User: The target is an HTH MerR-type domain protein from unclassified Candidatus Omnitrophota: MDDNLVSIEQLAKMLGVSTATINYYTNLGLFKVTDRRGNARLYQKDIAKKLHEQIRQLRKQGYSLRVIQERLDKGYSI
The starting nanobody is: QVQLQESGGGLVQAGGSLRLSCAASGNIISSNLNGWYRQAPGKEREFVAAIFSGGSTLYADSVKGRFTISRDNAKNTVYLQMNSLKPEDTAVYYCASANFKYWGQGTQVTVSS

This is the structural model for those sequences.
């Protein structure tokens, strides 16, 4: 098991967001589940942290989450 | 069972280029998030680059514009093209696959000034 794997609750605390926000990002495909332990989803904290930073920067530039998702789906850099 | 094999590391002068390859023993590249991490002596492992299943890429700020991640799904291989190398890029580079679940053994990159 990778020592960087964290639960949804740990990730939410680390990023300063709600678990509902993490679920929403996961459903949009912006965050990826790295592994599962029973019913618990585990995330790689480094990539999630970097991706959250990029999402925040794009939001500051006026991009909605829908537009960010579209960039991901079309293969654009983020 | 699943094995990742990195190659392409070595010694290079600053300003030079290297291309790293990561070959997977199973069909785990095409539908997953894959990427590269690196670790310099005495430092924590740090994120370098990732490529999403749809082809989108994400880079650490320190390498953006100099490094390019790519993949060949038919060959089960992920690549890291490293241009304009700096001594600060000296590290062991690790491939990570299947949403970063599986990790390779690493390949040494040394950039001399």
Where is the site?

Expert: It spans the target's L30 to D35, the helical stretch from D46 to Q54, and the tail from L72 to I78. Numbering runs sequentially along each chain, without an antibody scheme. All structures and binding effects here are computed, and none is measured.

User: Taking the start as the parent, is G to T at position 54 an upgrade?

Expert: No, it's a large predicted downgrade, so the parent stays. G54, in CDR2, only grazes the target's D73 and G75. The variant has no reliable pose, which those faint contacts don't explain.

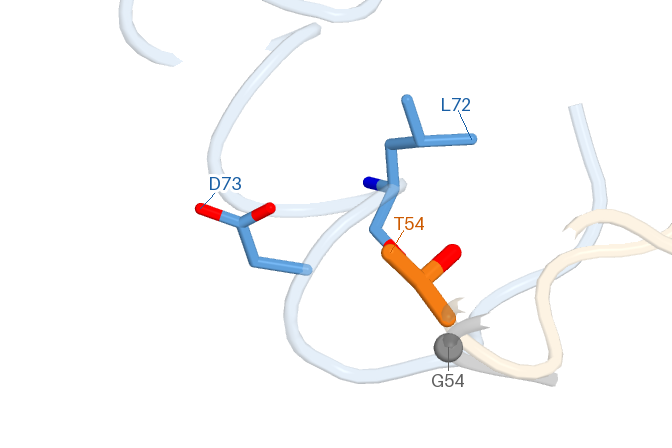
G to T at position 54, overlaid on the parent's pose near L72 and D73, with the old side chain gray, the new orange and target residues blue. Dashes in these pictures mark polar contacts in a single prediction; the description keeps to bonds found in a majority of the models.

User: Is G to S at position 54 with F to L at position 100 better, worse or the same?

Expert: Much worse in the model, and the parent stays. No dependable pose emerges. F100, in CDR3, rests against the target's Q44 and I47, which a smaller leucine may cover poorly, but either substitution could be responsible.

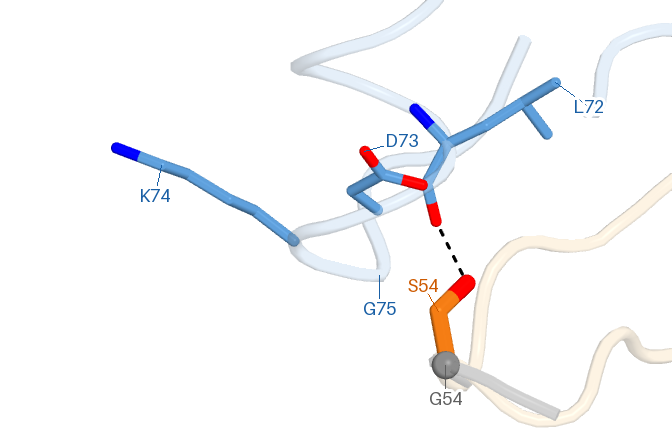
G to S at position 54, beside target residues L72 to G75.

User: Would you expect F to Y at position 52 with S to G at position 56 to destabilise the complex?

Expert: No, it is likely stabilised greatly, and this design becomes the parent. In CDR2, F52 packs against the target's L51, L72 and I78. Y52 keeps the leucines, adds L30 and K32, and hydrogen-bonds to L30's backbone, a plausible use of its hydroxyl.

S56 bonds to the target backbone at R71, L72 and Y76. G56 instead pairs backbone to backbone with L72, and the binder's T57 gains a similar bond with Y76. Glycine may let the chains lie closer, though neither substitution can be credited alone.

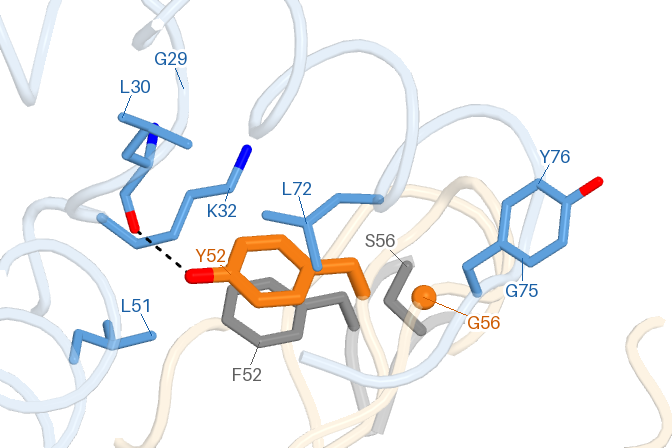
F to Y at position 52 and S to G at position 56, with target L30, K32, L51, L72 and Y76.

User: With G to D at position 55 and T to V at position 57, is binding tighter or looser?

Expert: Neither; predicted binding is about equal, so the parent stays. Like glycine, D55 only brushes the target's L72 and G75. V57 keeps the backbone bonds to Y76 and I78 while trading a hydrogen bond to S77 for packing, and the binder's G54 gains a backbone bond with G75. Threonine's hydroxyl seems dispensable here.

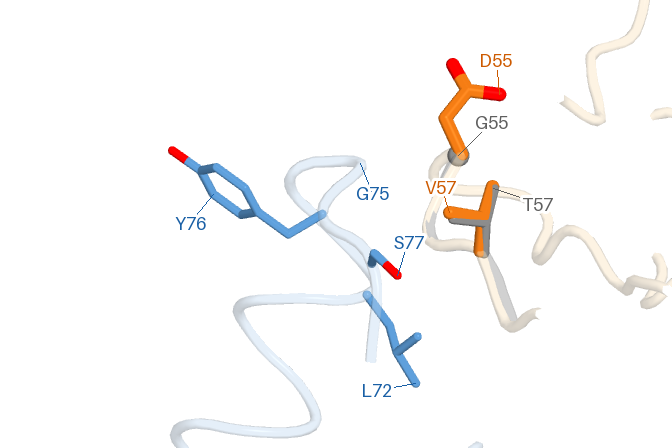
G to D at position 55 and T to V at position 57, with target L72, G75, Y76 and S77.

User: How do L to F at position 33 and F to P at position 100 affect recognition?

Expert: Predicted recognition suffers badly, and the parent stays. In CDR1, F33 keeps leucine's contact with the target's K32 and adds I47, but P100 holds no lasting contact where phenylalanine covers Q44 and I47. The binder also loses Y37's bond to I47, R45's salt bridge with D46 and Y52's packing against L30. Proline may distort CDR3, though its effect isn't isolated.

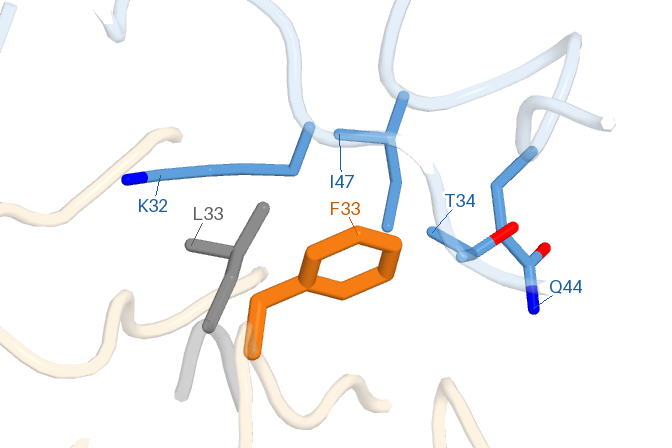
L to F at position 33, with target K32, T34, Q44 and I47.

User: If built, would Y to R at position 52 with T to N at position 57 beat the parent?

Expert: Probably not; it is predicted to fall short, so the parent stays. R52 gives up the target's L30, K32 and L51, bonding to Q54 and lying against L72 and D73. N57 also bonds to Q54, leaving Y76, S77 and I78. The binder's S53 gains a bond to D73, but G56 loses its bond with L72. The new polar contacts apparently don't replace the aromatic packing and backbone pairing.

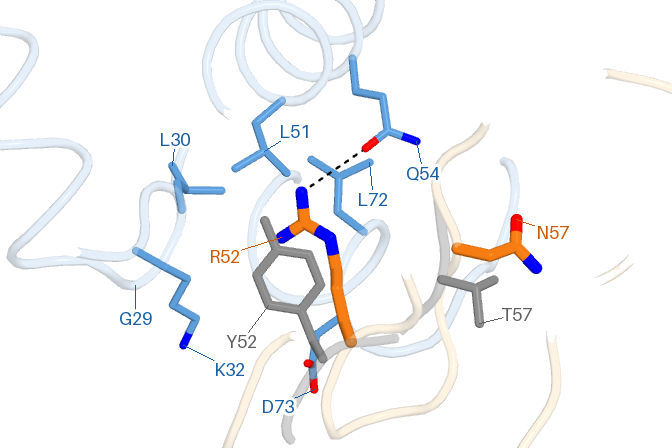
Y to R at position 52 and T to N at position 57, with target L30, K32, L51, Q54, L72 and D73.

User: Is G to T at position 54 an upgrade on the current parent?

Expert: Yes, it's a predicted upgrade and becomes the parent. Glycine skims the target from L72 to G75, whereas threonine hydrogen-bonds to L72's backbone and packs against D73. The same substitution fares badly in the starting design, so Y52 and G56 presumably position the loop to accommodate it.

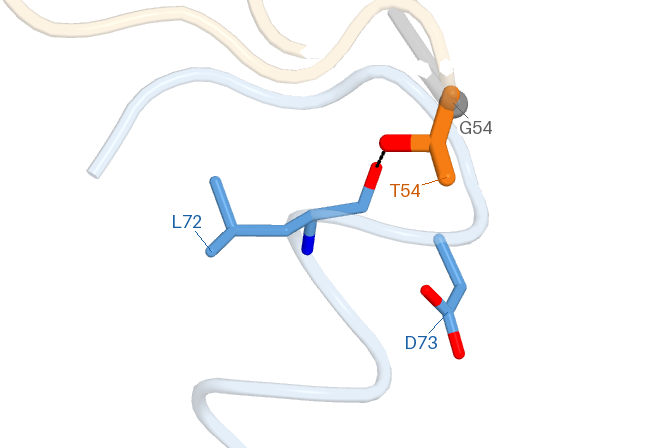
G to T at position 54, with target L72 and D73.

User: Is L to D at position 58 better, worse or the same?

Expert: Far worse by prediction, so the parent stays. L58, in CDR2, nestles among the target's K50, L51, Q54 and I78. Aspartate yields no reliable pose, perhaps because a short, charged side chain suits this largely nonpolar patch poorly, despite the nearby lysine.

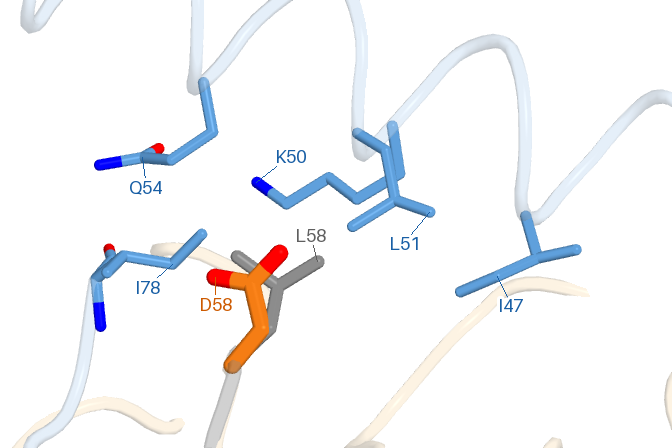
L to D at position 58, overlaid on the parent's pose near target K50, L51, Q54 and I78.

User: Would T to D at position 57 with N to S at position 99 destabilise the complex?

Expert: Yes, likely severely, and the parent stays. The model cannot place this design with confidence. Both substitutions affect anchors: T57 pairs with the target's Y76 and I78, while N99, in CDR3, packs against K32 and bonds to V33's backbone and to T34. Serine may be too short for that, but the two effects can't be separated.

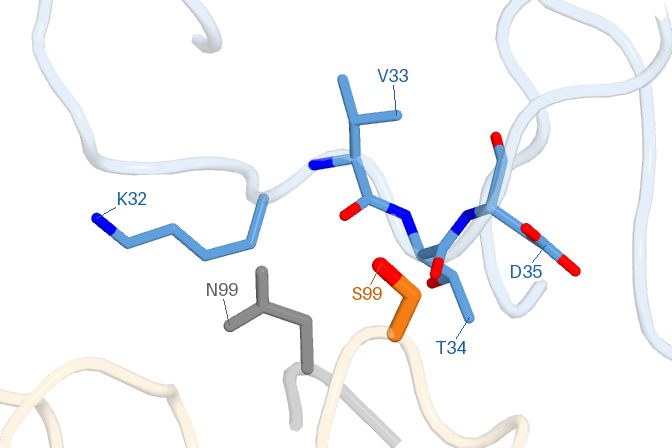
N to S at position 99, overlaid on the parent's pose near target K32 to D35.

User: Does L to F at position 58 tighten or loosen binding?

Expert: Predicted binding is much looser, so the parent stays. Leucine's fit against the target's K50, L51, Q54 and I78 gives way to no trustworthy pose. With aspartate also faring badly, this spot seems to need leucine's size and shape as well as its nonpolar character.

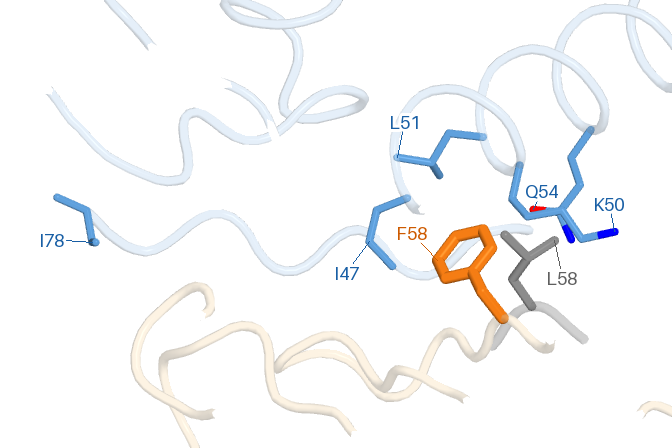
L to F at position 58, with target I47, K50, L51, Q54 and I78.

User: What do A to R at position 50 and Y to F at position 52 do to recognition?

Expert: It suffers greatly in the model, and the parent stays. No convincing pose forms. A50, in CDR2, just reaches the target's I47, and arginine may crowd that space. F52 lacks the hydroxyl to bond with L30's backbone. Either could contribute.

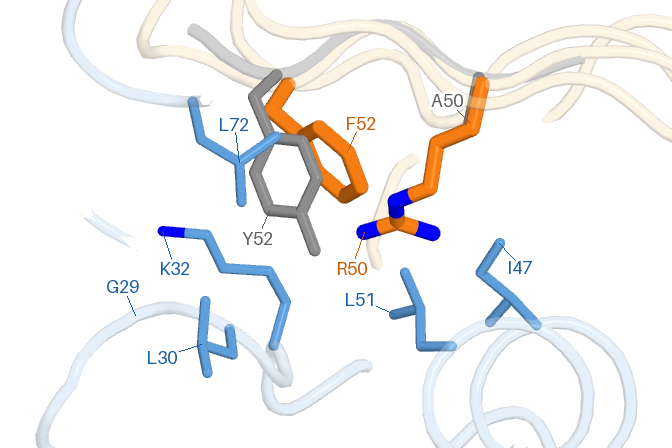
A to R at position 50 and Y to F at position 52, overlaid on the parent's pose near target L30, K32, I47, L51 and L72.

User: Would a design with N to L at position 99 outdo the parent?

Expert: Probably not; it is predicted to fall far short, with no reliable pose, so the parent stays. Leucine is near asparagine in size but cannot make its side-chain bond to the target's V33 backbone, suggesting that the amide matters.

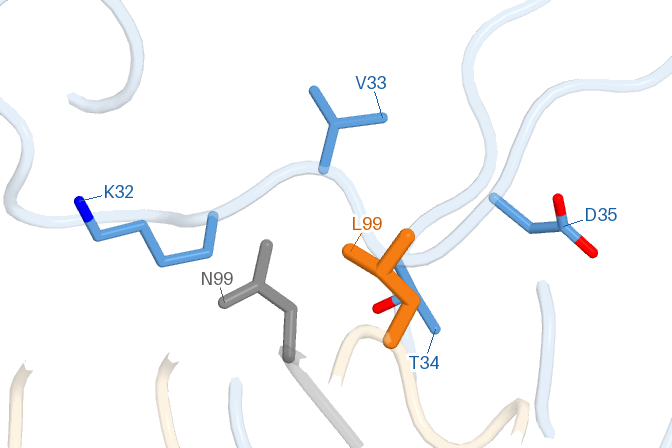
N to L at position 99, overlaid on the parent's pose near target K32 to D35.

User: Is T to W at position 57 with L to D at position 58 an upgrade?

Expert: No, it's a steep predicted downgrade, and the parent stays. The parent's grip on the target's Y76 to I78 gives way to an uncertain pose. D58 alone does similar damage, so this says little about tryptophan.

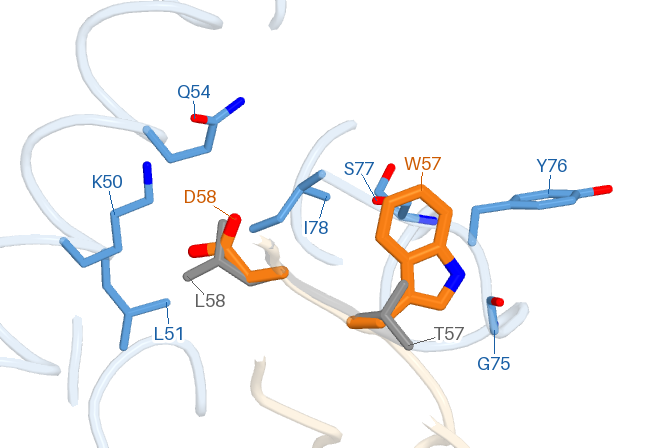
T to W at position 57 and L to D at position 58, overlaid on the parent's pose near target K50, L51, Q54 and Y76 to I78.

User: Is A to G at position 98 with K to R at position 101 better, worse or the same?

Expert: Better, the model predicts, and it becomes the parent. In CDR3, G98 grazes the target's T34 just as alanine does. R101 keeps lysine's salt bridge and packing with D35 and adds T34, although the binder's L58 loses touch with L51. Arginine's broad, charged tip may suit this strand, but glycine could also contribute.

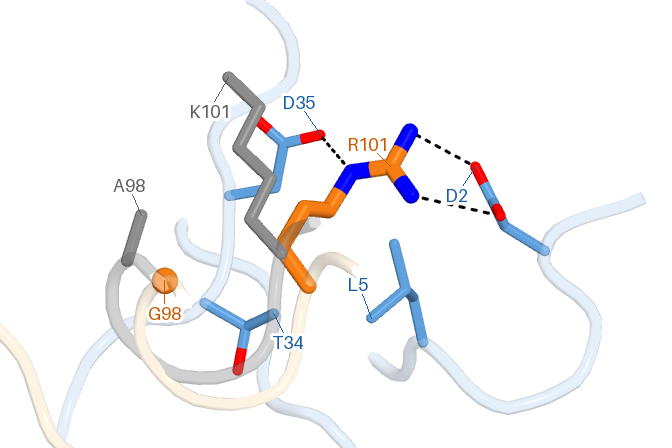
A to G at position 98 and K to R at position 101, with target T34 and D35.

User: Would you expect R to S at position 101 to destabilise the complex?

Expert: Yes, it is likely destabilised a great deal, so the parent stays. Serine bonds to the target's T34 backbone but forfeits the D35 salt bridge, and the binder's Y37 loses its bond to D46. Regained contacts, L58 with L51 and a salt bridge from the binder's D61 to K50, apparently don't compensate.

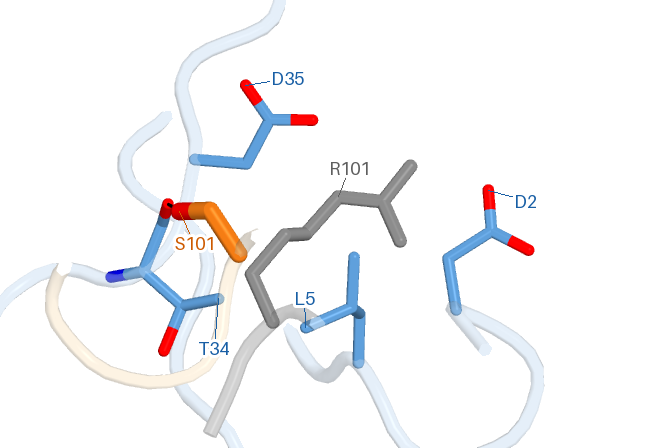
R to S at position 101, with target T34 and D35.

User: With G to N at position 56 and R to A at position 101, is binding tighter or looser?

Expert: It is expected to be far looser, with no dependable pose, and the parent stays. Alanine, like serine, cannot pair with the target's D35. Asparagine might also disturb G56's backbone bond with L72, but that isn't isolated.

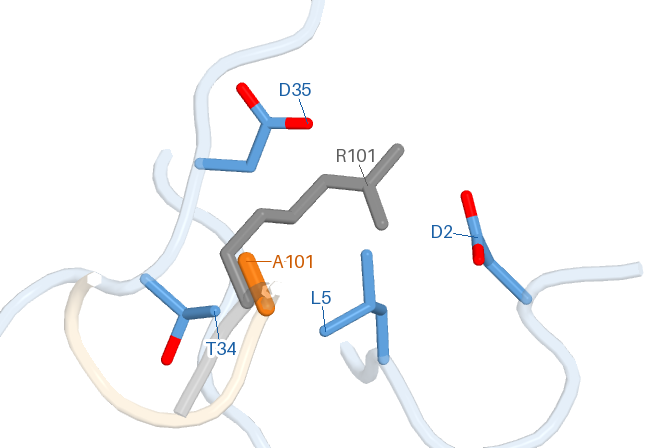
R to A at position 101, overlaid on the parent's pose near target T34 and D35.

User: Which design is best overall?

Expert: The one carrying Y52, T54, G56, G98 and R101: QVQLQESGGGLVQAGGSLRLSCAASGNIISSNLNGWYRQAPGKEREFVAAIYSTGGTLYADSVKGRFTISRDNAKNTVYLQMNSLKPEDTAVYYCASGNFRYWGQGTQVTVSS
Its modelled interface is confident, and it is predicted to bind far better than the start.

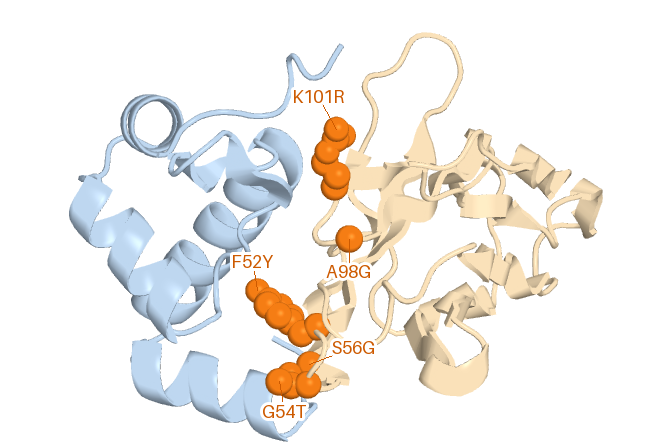
The whole final complex, with the target pale blue, the binder pale orange and side chains that differ from the start as orange spheres.

User: What does this target want from a binder?

Expert: In CDR2, the predictions favor tyrosine at 52, packing among the target's leucines and bonding to L30's backbone, and leucine at 58. They favor backbone pairing with the target's tail through G56 and a threonine or valine at 57. Threonine at 54 helps only with Y52 and G56 in place.

In CDR3, they favor asparagine at 99 for the V33 backbone and a long, positive side chain at 101 for D35, with the best design using arginine. That design also keeps F100 against Q44 and I47, supported by L33 at K32 and framework Y37 and F47 along the D46 to K50 helix.

They disfavor aspartate or phenylalanine at 58, leucine at 99 and small neutral residues at 101. Designs that replace Y52 or F100 also fare worse, though always alongside another substitution.